# Mutations in a minibinder against a DUF370 domain-containing protein

The target is a DUF370 domain-containing protein from Ruminococcus albus.

Target sequence: MIAKISNDFIINTDEIRFILSCKSNSAKEIASNAKKNNTLINATKGKATKSIIVLKNNEVISSDYNPDTLFNKFSMTVNSNINDK

Starting binder sequence: NRMIEFYRRQAEGMIEAAREQGPRMGENLRRDMVEDFDRMARVSPQLRAEIERLKAEKLRALREAMAQ

Computed backbone of the complex, before any changes:
Amino acid sequence: MIAKISNDFIINTDEIRFILSCKSNSAKEIASNAKKNNTLINATKGKATKSIIVLKNNEVISSDYNPDTLFNKFSMTVNSNINDK
Amino acid sequence: NRMIEFYRRQAEGMIEAAREQGPRMGENLRRDMVEDFDRMARVSPQLRAEIERLKAEKLRALREAMAQ
């Protein structure tokens, strides 16, 4: 499934391993390691980071959408896009 | 339920990351996982029983992954 994770960034949600708040100690460590390894993708467009998105390929995206916004998008898209089955 | 399956996949990703990274990261991810399940139960109270069952299952699996 395709979803926006920032104003200009769209990803396939099947590629997501998990999403963390930027306030999380896990998120801070994961983002720092990704930056060192050149696997950090900045999707904030200069705004403050609110979420860290970890992908299955171990790339990491920093997003200016907070985790609640992202989860609501993913949950509502799944529910609202199913008309049959 | 597709919402339940999305959160299940989220929790499984956190468990795998804990297995790869070790006990300190695992404990931090445990706290994050608890917050995720509690938020899901708040947003979807009609699913609370299923969410609590999934929460217990995945927290147990995370503890086991951290013990390895």
């Amino acid at each position: 499934m395709i979803a926006k994770i920032s104003n200009d960034f769209i990803i396939n949600t099947d590629e997501i391993r998990f999403i963390l708040s930027c306030k999380s100690n896990s998120a801070k460590e994961i983002a720092s390691n990704a930056k060192k390894n050149n696997t950090l993708i900045n999707a904030t467009k200069g705004k403050a980071t609110k979420s860290i998105i970890v992908l299955k390929n171990n790339e990491v995206i920093s997003s200016d959408y907070n985790p609640d916004t992202l989860f609501n998008k993913f949950s509502m898209t799944v529910n609202s896009n199913i008309n049959d089955k | 339920n597709r919402m339940i399956e999305f959160y299940r996949r989220q929790a499984e990703g956190m468990i795998e990351a804990a297995r790869e990274q070790g006990p300190r990261m695992g404990e931090n991810l445990r706290r994050d996982m608890v917050e995720d399940f509690d938020r899901m139960a708040r947003v979807s109270p009609q699913l609370r029983a299923e969410i609590e069952r999934l929460k217990a299952e995945k927290l147990r699996a995370l503890r086991e992954a951290m013990a390895q």

All structures and outcomes described here are computed predictions, and none has been tested by experiment.

## M3Q+R9E+A17M

Three mutations alter the binder's first helix. M3 rests on target S75 and A17 on target F18, while R9 hydrogen-bonds to the backbone of target D14, near the positively charged target K56.

The predicted effect is beneficial, and all three mutations are carried forward. Q3 hydrogen-bonds to target S75, M17 spans target F18 and I30, and E9 grazes target R17. Relief of charge repulsion and fuller hydrophobic packing are both plausible causes, but their contributions cannot be separated.

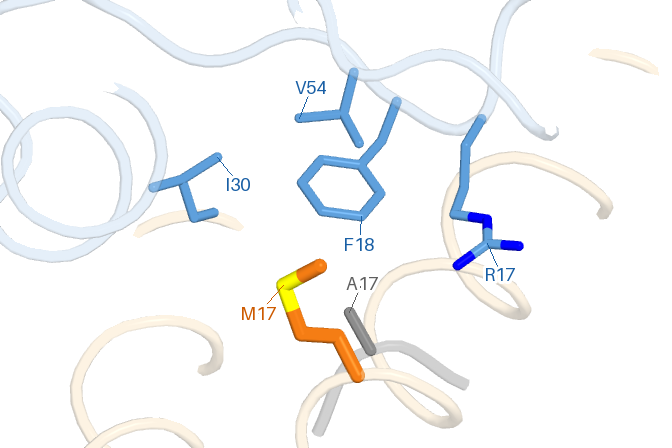
A17M with target R17, F18, I30 and V54, showing the old side chain in gray, the new one in orange and target residues in blue. These views use one predicted model apiece and draw its polar contacts as dashes; the discussion ignores those that don't recur across predictions.

## D36N

In the binder's second helix, D36 lies against target F71. In this model, D36N appears to leave the binder better at binding the target, and it joins the best design so far.

N36 keeps that contact and adds a hydrogen bond to the backbone of target I19. The amide probably suits this site because it can donate a hydrogen bond, which a carboxylate cannot, and avoids placing a charge against an aromatic ring.

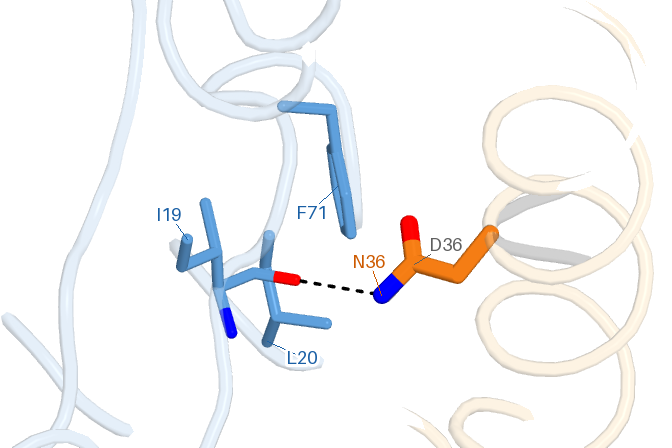
D36N with target I19, L20 and F71.

## F6L+G13S

Binder F6 contacts target F74, while G13, further along the first helix, brushes target R17 and F18. According to the prediction, F6L+G13S makes the binder worse at holding the target, so the pair is dropped.

L6 only just reaches target F74 and V78. S13 sits against target R17 and F18 and makes a backbone hydrogen bond to R17, which loses its salt bridge with binder E20. Either reduced aromatic packing or crowding at position 13 could be responsible.

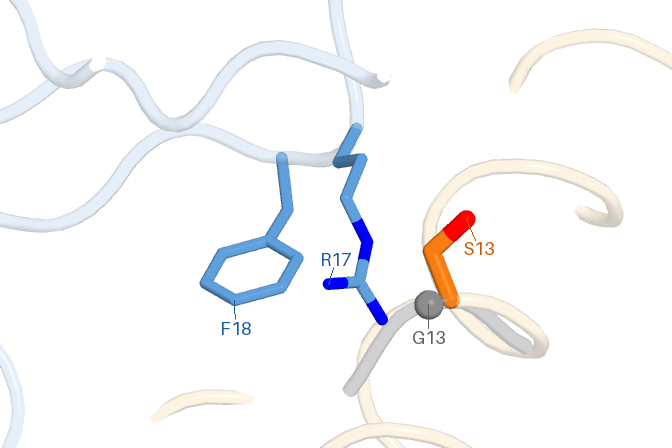
G13S beside target R17 and F18.

## Q3H+L29K+R39E

Binder Q3 touches target S75 and V78, and L29 meets target S26 through packing and a backbone hydrogen bond. Binder R39 lies across target P67, D68 and F71, forming a salt bridge with D68.

The computed verdict is strongly detrimental, and the design is set aside. The binder can no longer be placed reliably, so its new contacts are unknown. Repulsion between binder E39 and target D68 is a reasonable suspicion, although the other mutations may contribute.

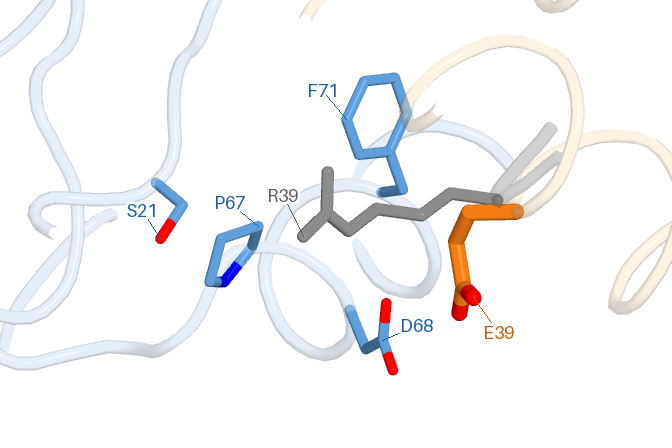
R39E, overlaid on the earlier design's pose, with target S21, P67, D68 and F71.

## R42K

Near the end of the second helix, binder R42 also forms a salt bridge with target D68. R42K appears to leave modelled binding about as it was, and the best design so far is unchanged. K42 makes the same salt bridge, suggesting that either positive side chain serves here.

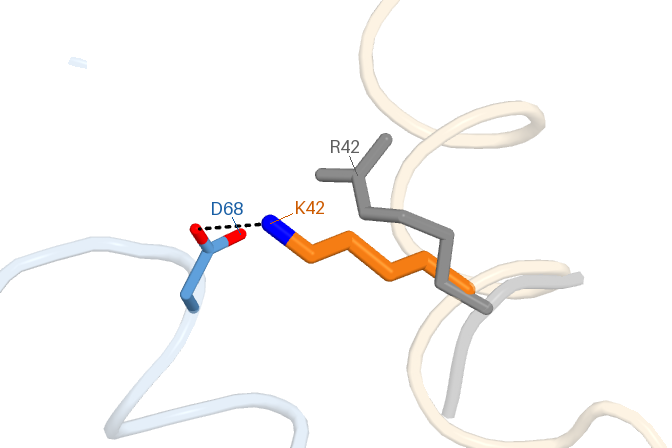
R42K beside target D68.

## Q3T+L29A+N36V

This design replaces binder Q3, which contacts target S75 and V78, and L29, which contacts target S26. It also replaces N36, which bonds to the backbone of target I19 and touches target F71.

The prediction has the binder holding the target far less well, and none of the mutations is kept. T3 meets target S75 and M76, A29 has no lasting contact, and V36 retains only target F71. Binder D32 also loses target L20 and S24. The missing amide and shortened leucine may together loosen the second helix, though neither is tested alone.

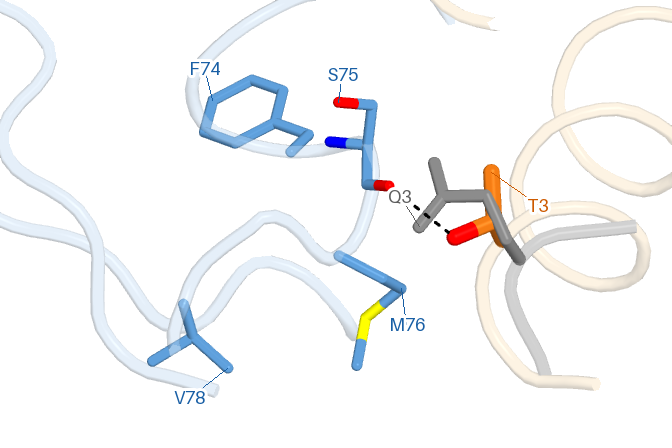
Q3T with target F74, S75, M76 and V78.

## Q10I+R42K

Binder Q10, in the first helix, touches target F18 and F71, and R42 pairs with target D68. The variant is predicted to be beneficial and becomes the best design so far, with both mutations retained.

Of the two rings, I10 contacts only target F18, while K42 preserves the salt bridge and binder L29 regains target L20. Since R42K alone makes little difference, the gain probably comes from Q10I, whose nonpolar side chain should suit the aromatic surface better than an amide.

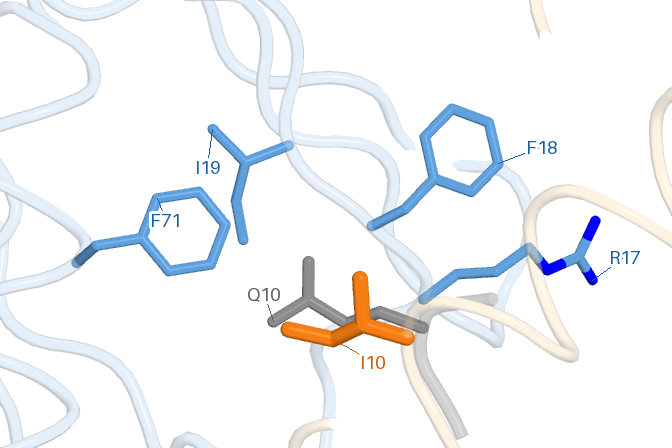
Q10I with target R17, F18, I19 and F71.

## E16Q

Binder E16, in the first helix, makes only glancing contact with target R17. In this model, E16Q leaves the binder no better or worse at binding, and it is not adopted. Q16 engages target R17 just as lightly, so the negative charge seems to contribute little.

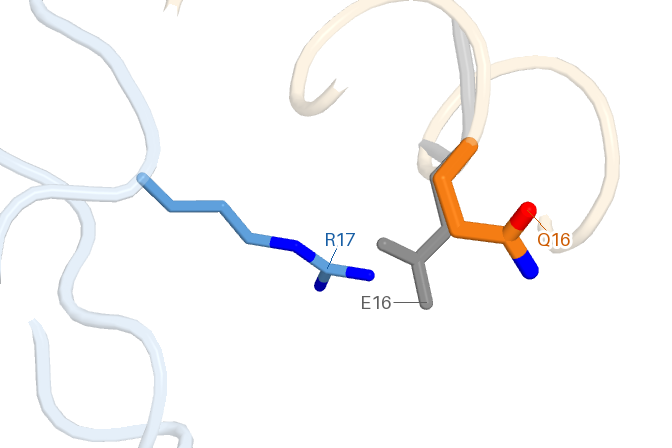
E16Q beside target R17.

## G13Y+M14R+D32H

Binder G13 skims target R17 and F18, and its neighbour M14 leans on the same F18. In the second helix, D32 contacts target L20 and hydrogen-bonds to target S24 and S26.

According to the prediction, the combination makes the binder much worse at holding the target, and it is discarded. No dependable arrangement of the complex emerges. Bulk in place of glycine, a charge beside target F18 and disruption of the bonds to the serines are all possible causes.

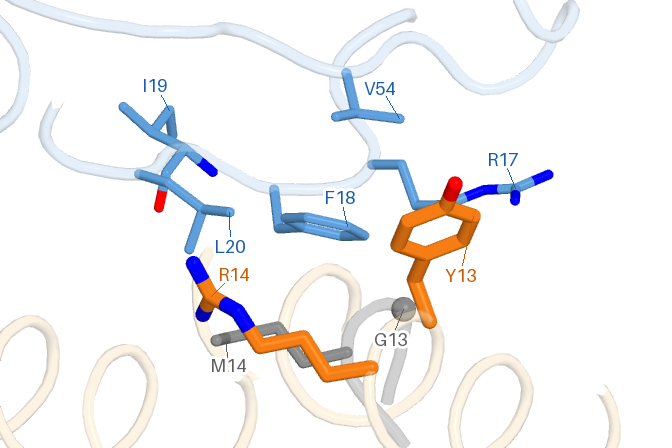
G13Y+M14R, overlaid on the earlier design's pose, with target R17, F18, I19, L20 and V54.

## V43M

At the end of the second helix, binder V43 sits against target F71 and N72. The predicted verdict on V43M is detrimental, so valine stays.

M43 keeps both partners and also reaches target D68, so the contacts do not explain the decline. A compact side chain may simply fit this site better than a long, flexible one.

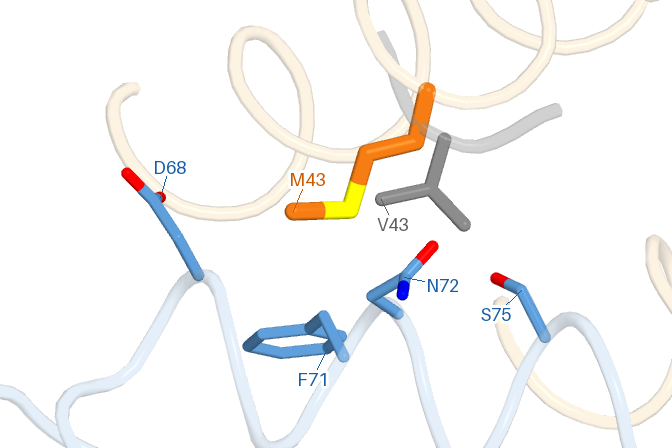
V43M with target D68, F71, N72 and S75.

## F6M+G13W

Binder F6 rests on target F74, and G13 lies at the edge of contact with target R17 and F18. In the model, F6M+G13W appears to leave the binder far worse at binding, and neither mutation is retained.

M6 touches target F74 and V78, and W13 spreads over target R17, F18 and K56, while binder L29 loses target L20. The large ring may prevent the helix from seating closely, although the loss of the aromatic F6 could also matter.

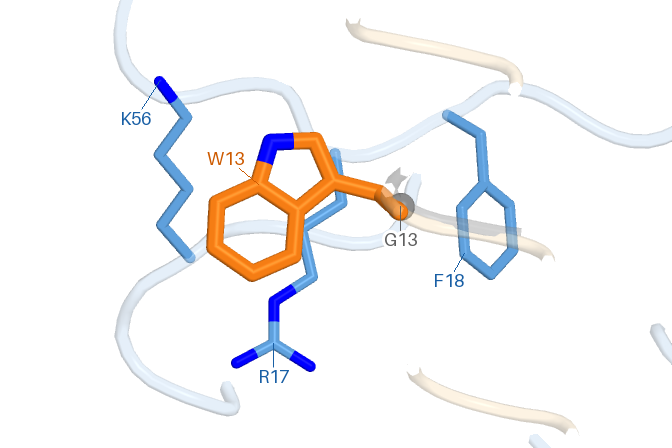
G13W with target R17, F18 and K56.

## E20Q+D32H

Binder E20 has only marginal contact with target R17 at this stage, whereas D32 touches target L20 and hydrogen-bonds to target S24 and S26. The pair is predicted to weaken the binder's hold greatly and is rejected.

The binder's position on the target becomes uncertain. Both designs containing D32H share this result, which suggests, without isolating the mutation, that histidine cannot replace a carboxylate accepting hydrogen bonds from the serines.

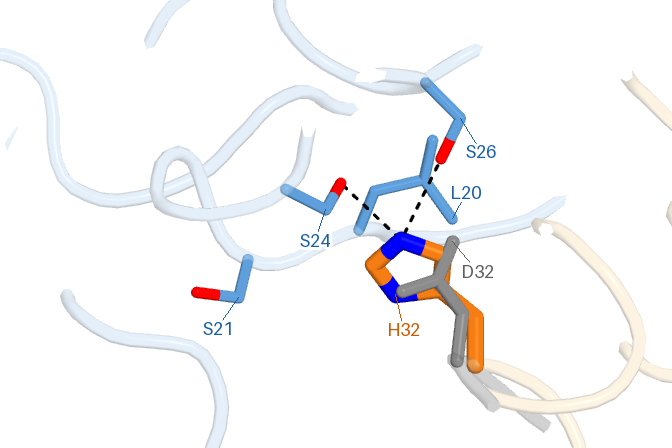
D32H, overlaid on the earlier design's pose, with target L20, S21, S24 and S26.

## E9R+M25L+S44A

In the best design so far, E9 forms a salt bridge with target K56, M25 in the second helix contacts target E29 and I30, and the loop residue S44 grazes target S75. The computed effect of replacing all three is strongly detrimental, and the design is dropped.

R9 hydrogen-bonds to the backbones of target T13, D14 and I16 but brings positive charge back beside target K56. L25 contacts target S26 instead, and A44 has no persistent partner. Repulsion and lost packing may outweigh the added hydrogen bonds.

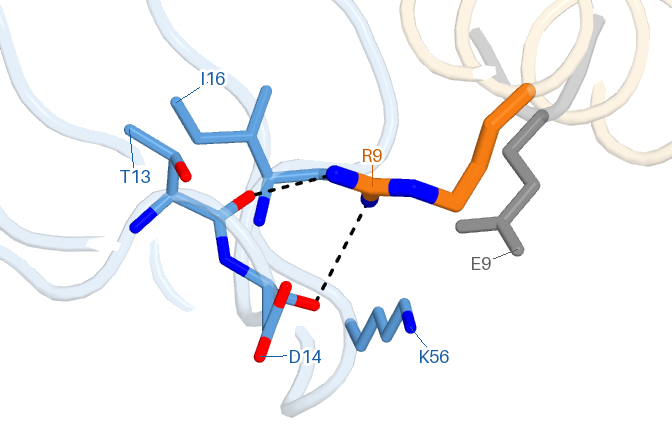
E9R with target T13, D14, I16 and K56.

## E16T+R24K

Binder E16 brushes target R17, and R24, early in the second helix, forms a salt bridge with target E29. In this model, E16T+R24K appears to leave binding much the same, and the best design so far stands.

Neither new residue keeps a regular contact with the target. Both original interactions therefore seem dispensable, perhaps because water competes effectively for exposed charges.

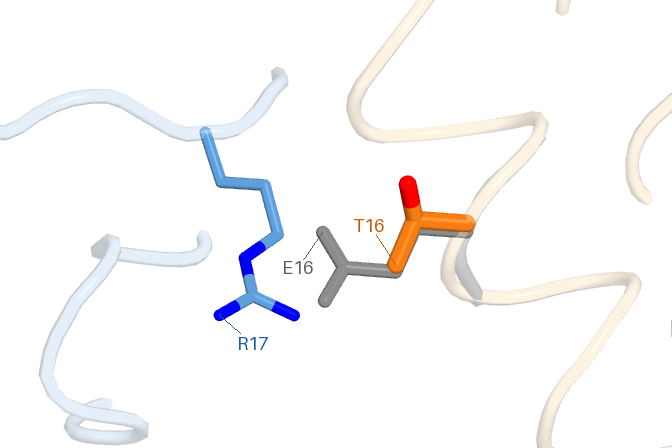
E16T beside target R17.

## I10V

Binder I10 lies against target F18, and valine shortens it by one carbon. According to the prediction, I10V makes the binder worse at holding the target, so isoleucine remains.

V10 still touches target F18, but binder L29 loses target L20. Since isoleucine also fares better than glutamine, the site seems to call for both hydrophobicity and sufficient volume.

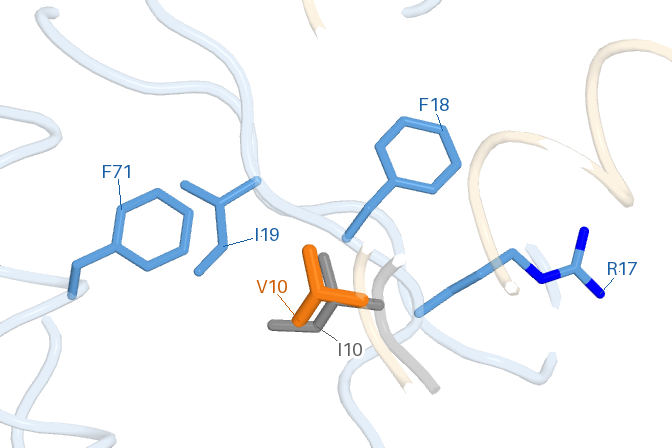
I10V with target R17, F18, I19 and F71.

## E16Y

Here an aromatic ring replaces binder E16, which scarcely reaches target R17. The predicted effect is inconsequential, and the mutation is not carried forward.

Y16 settles against target R17, while binder L29 loses target L20. With glutamate, glutamine, threonine and tyrosine all giving similar results, position 16 appears to be peripheral.

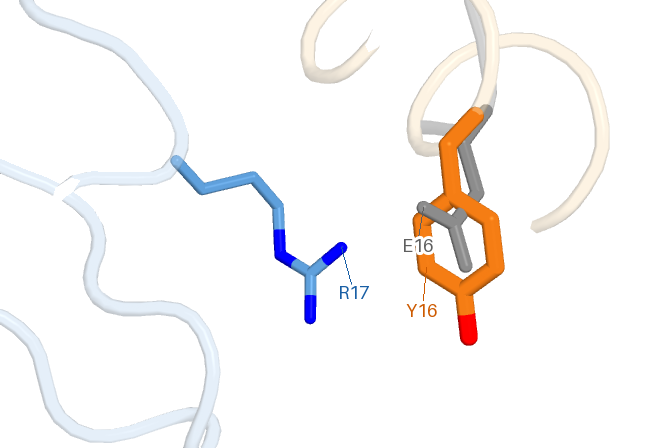
E16Y beside target R17.

## M14Q+R39H

Binder M14 contacts target F18, and R39 covers target P67, D68 and F71 while pairing with the charge of D68. Modelled binding appears far worse with M14Q+R39H, and the design is set aside.

Q14 still meets target F18, though with a more polar side chain. H39 touches and hydrogen-bonds to target D68 but loses the salt bridge and the other contacts. Histidine is probably too short and too weakly charged, although M14Q may share the cost.

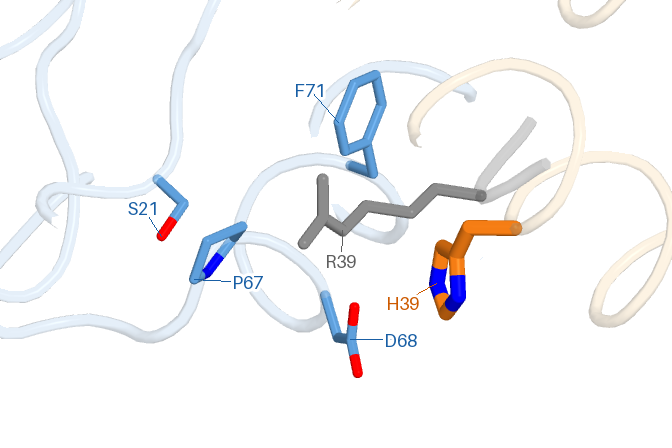
R39H with target S21, P67, D68 and F71.

## R39K

This design changes only binder R39, with its salt bridge to target D68 and its packing across target P67, D68 and F71. By the prediction, R39K makes the binder no better or worse at holding the target, and arginine is kept.

K39 reproduces all these contacts. Together with the glutamate and histidine designs, this suggests that length and positive charge are the properties that matter.

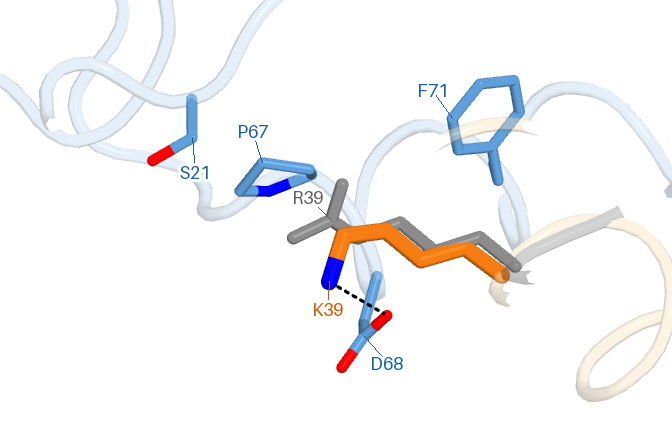
R39K with target S21, P67, D68 and F71.

## A11L+V43N

Binder A11, in the first helix, has no regular contact with the target, while V43 touches target F71 and N72. The computed verdict is detrimental, and neither mutation is adopted.

L11 remains out of contact. N43 hydrogen-bonds to target N72 and S75 but gives up target F71. Polar bonds may be a poor exchange for packing against that ring, though an effect of L11 on the binder's own fold cannot be excluded.

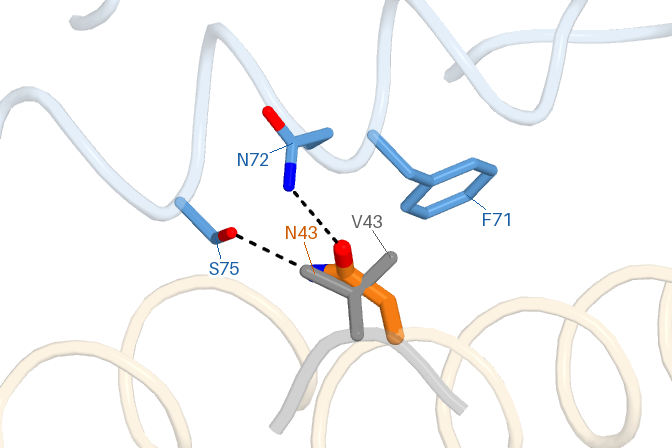
V43N with target F71, N72 and S75.

## The final design and what the target favors

The best design overall carries M3Q+R9E+Q10I+A17M+D36N+R42K. It is predicted to bind far better than the starting design, and its interface is modelled with confidence.

Final binder sequence: NRQIEFYREIAEGMIEMAREQGPRMGENLRRDMVENFDRMAKVSPQLRAEIERLKAEKLRALREAMAQ

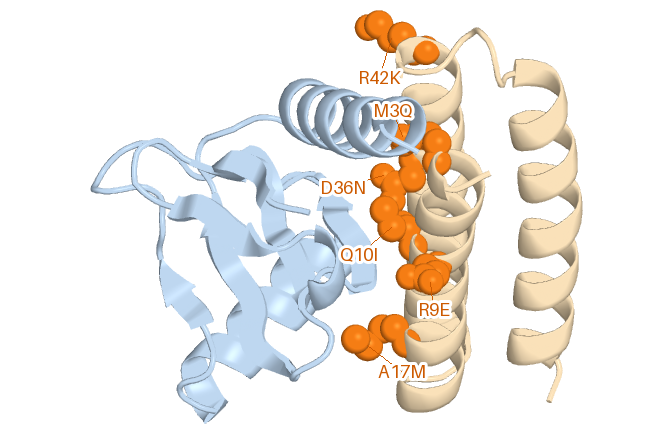
The whole final complex, with the target in pale blue, the binder in pale orange and side chains that differ from the start as orange spheres.

The predictions favor two helices that cover the target's aromatic residues with nonpolar side chains of suitable size. Binder I10, M14 and M17 gather on target F18, binder F6 meets target F74, and binder M40 and V43 cover target F71. Single mutations support isoleucine over valine at position 10 and valine over methionine at position 43. Binder M25 and L29 extend the packing to target I30 and L20, respectively.

Around this core, the predictions favor a neutral hydrogen-bond donor at position 36, facing the backbone of target I19, and probably aspartate at position 32, facing target S24 and S26. Arginine and lysine serve about equally at positions 39 and 42 opposite target D68, and glutamate at position 9 complements target K56. Positions 16 and 24 tolerate the substitutions tried.

Designs are predicted to fare worse when they enlarge G13, replace F6, L29 or D32, make position 14 or 43 polar, or put a like charge beside target K56 or D68, although each of these cautions rests on combined mutations. Additional contacts alone do not ensure better predicted binding, which appears to depend more on matching the size, polarity and charge of each side chain to its site.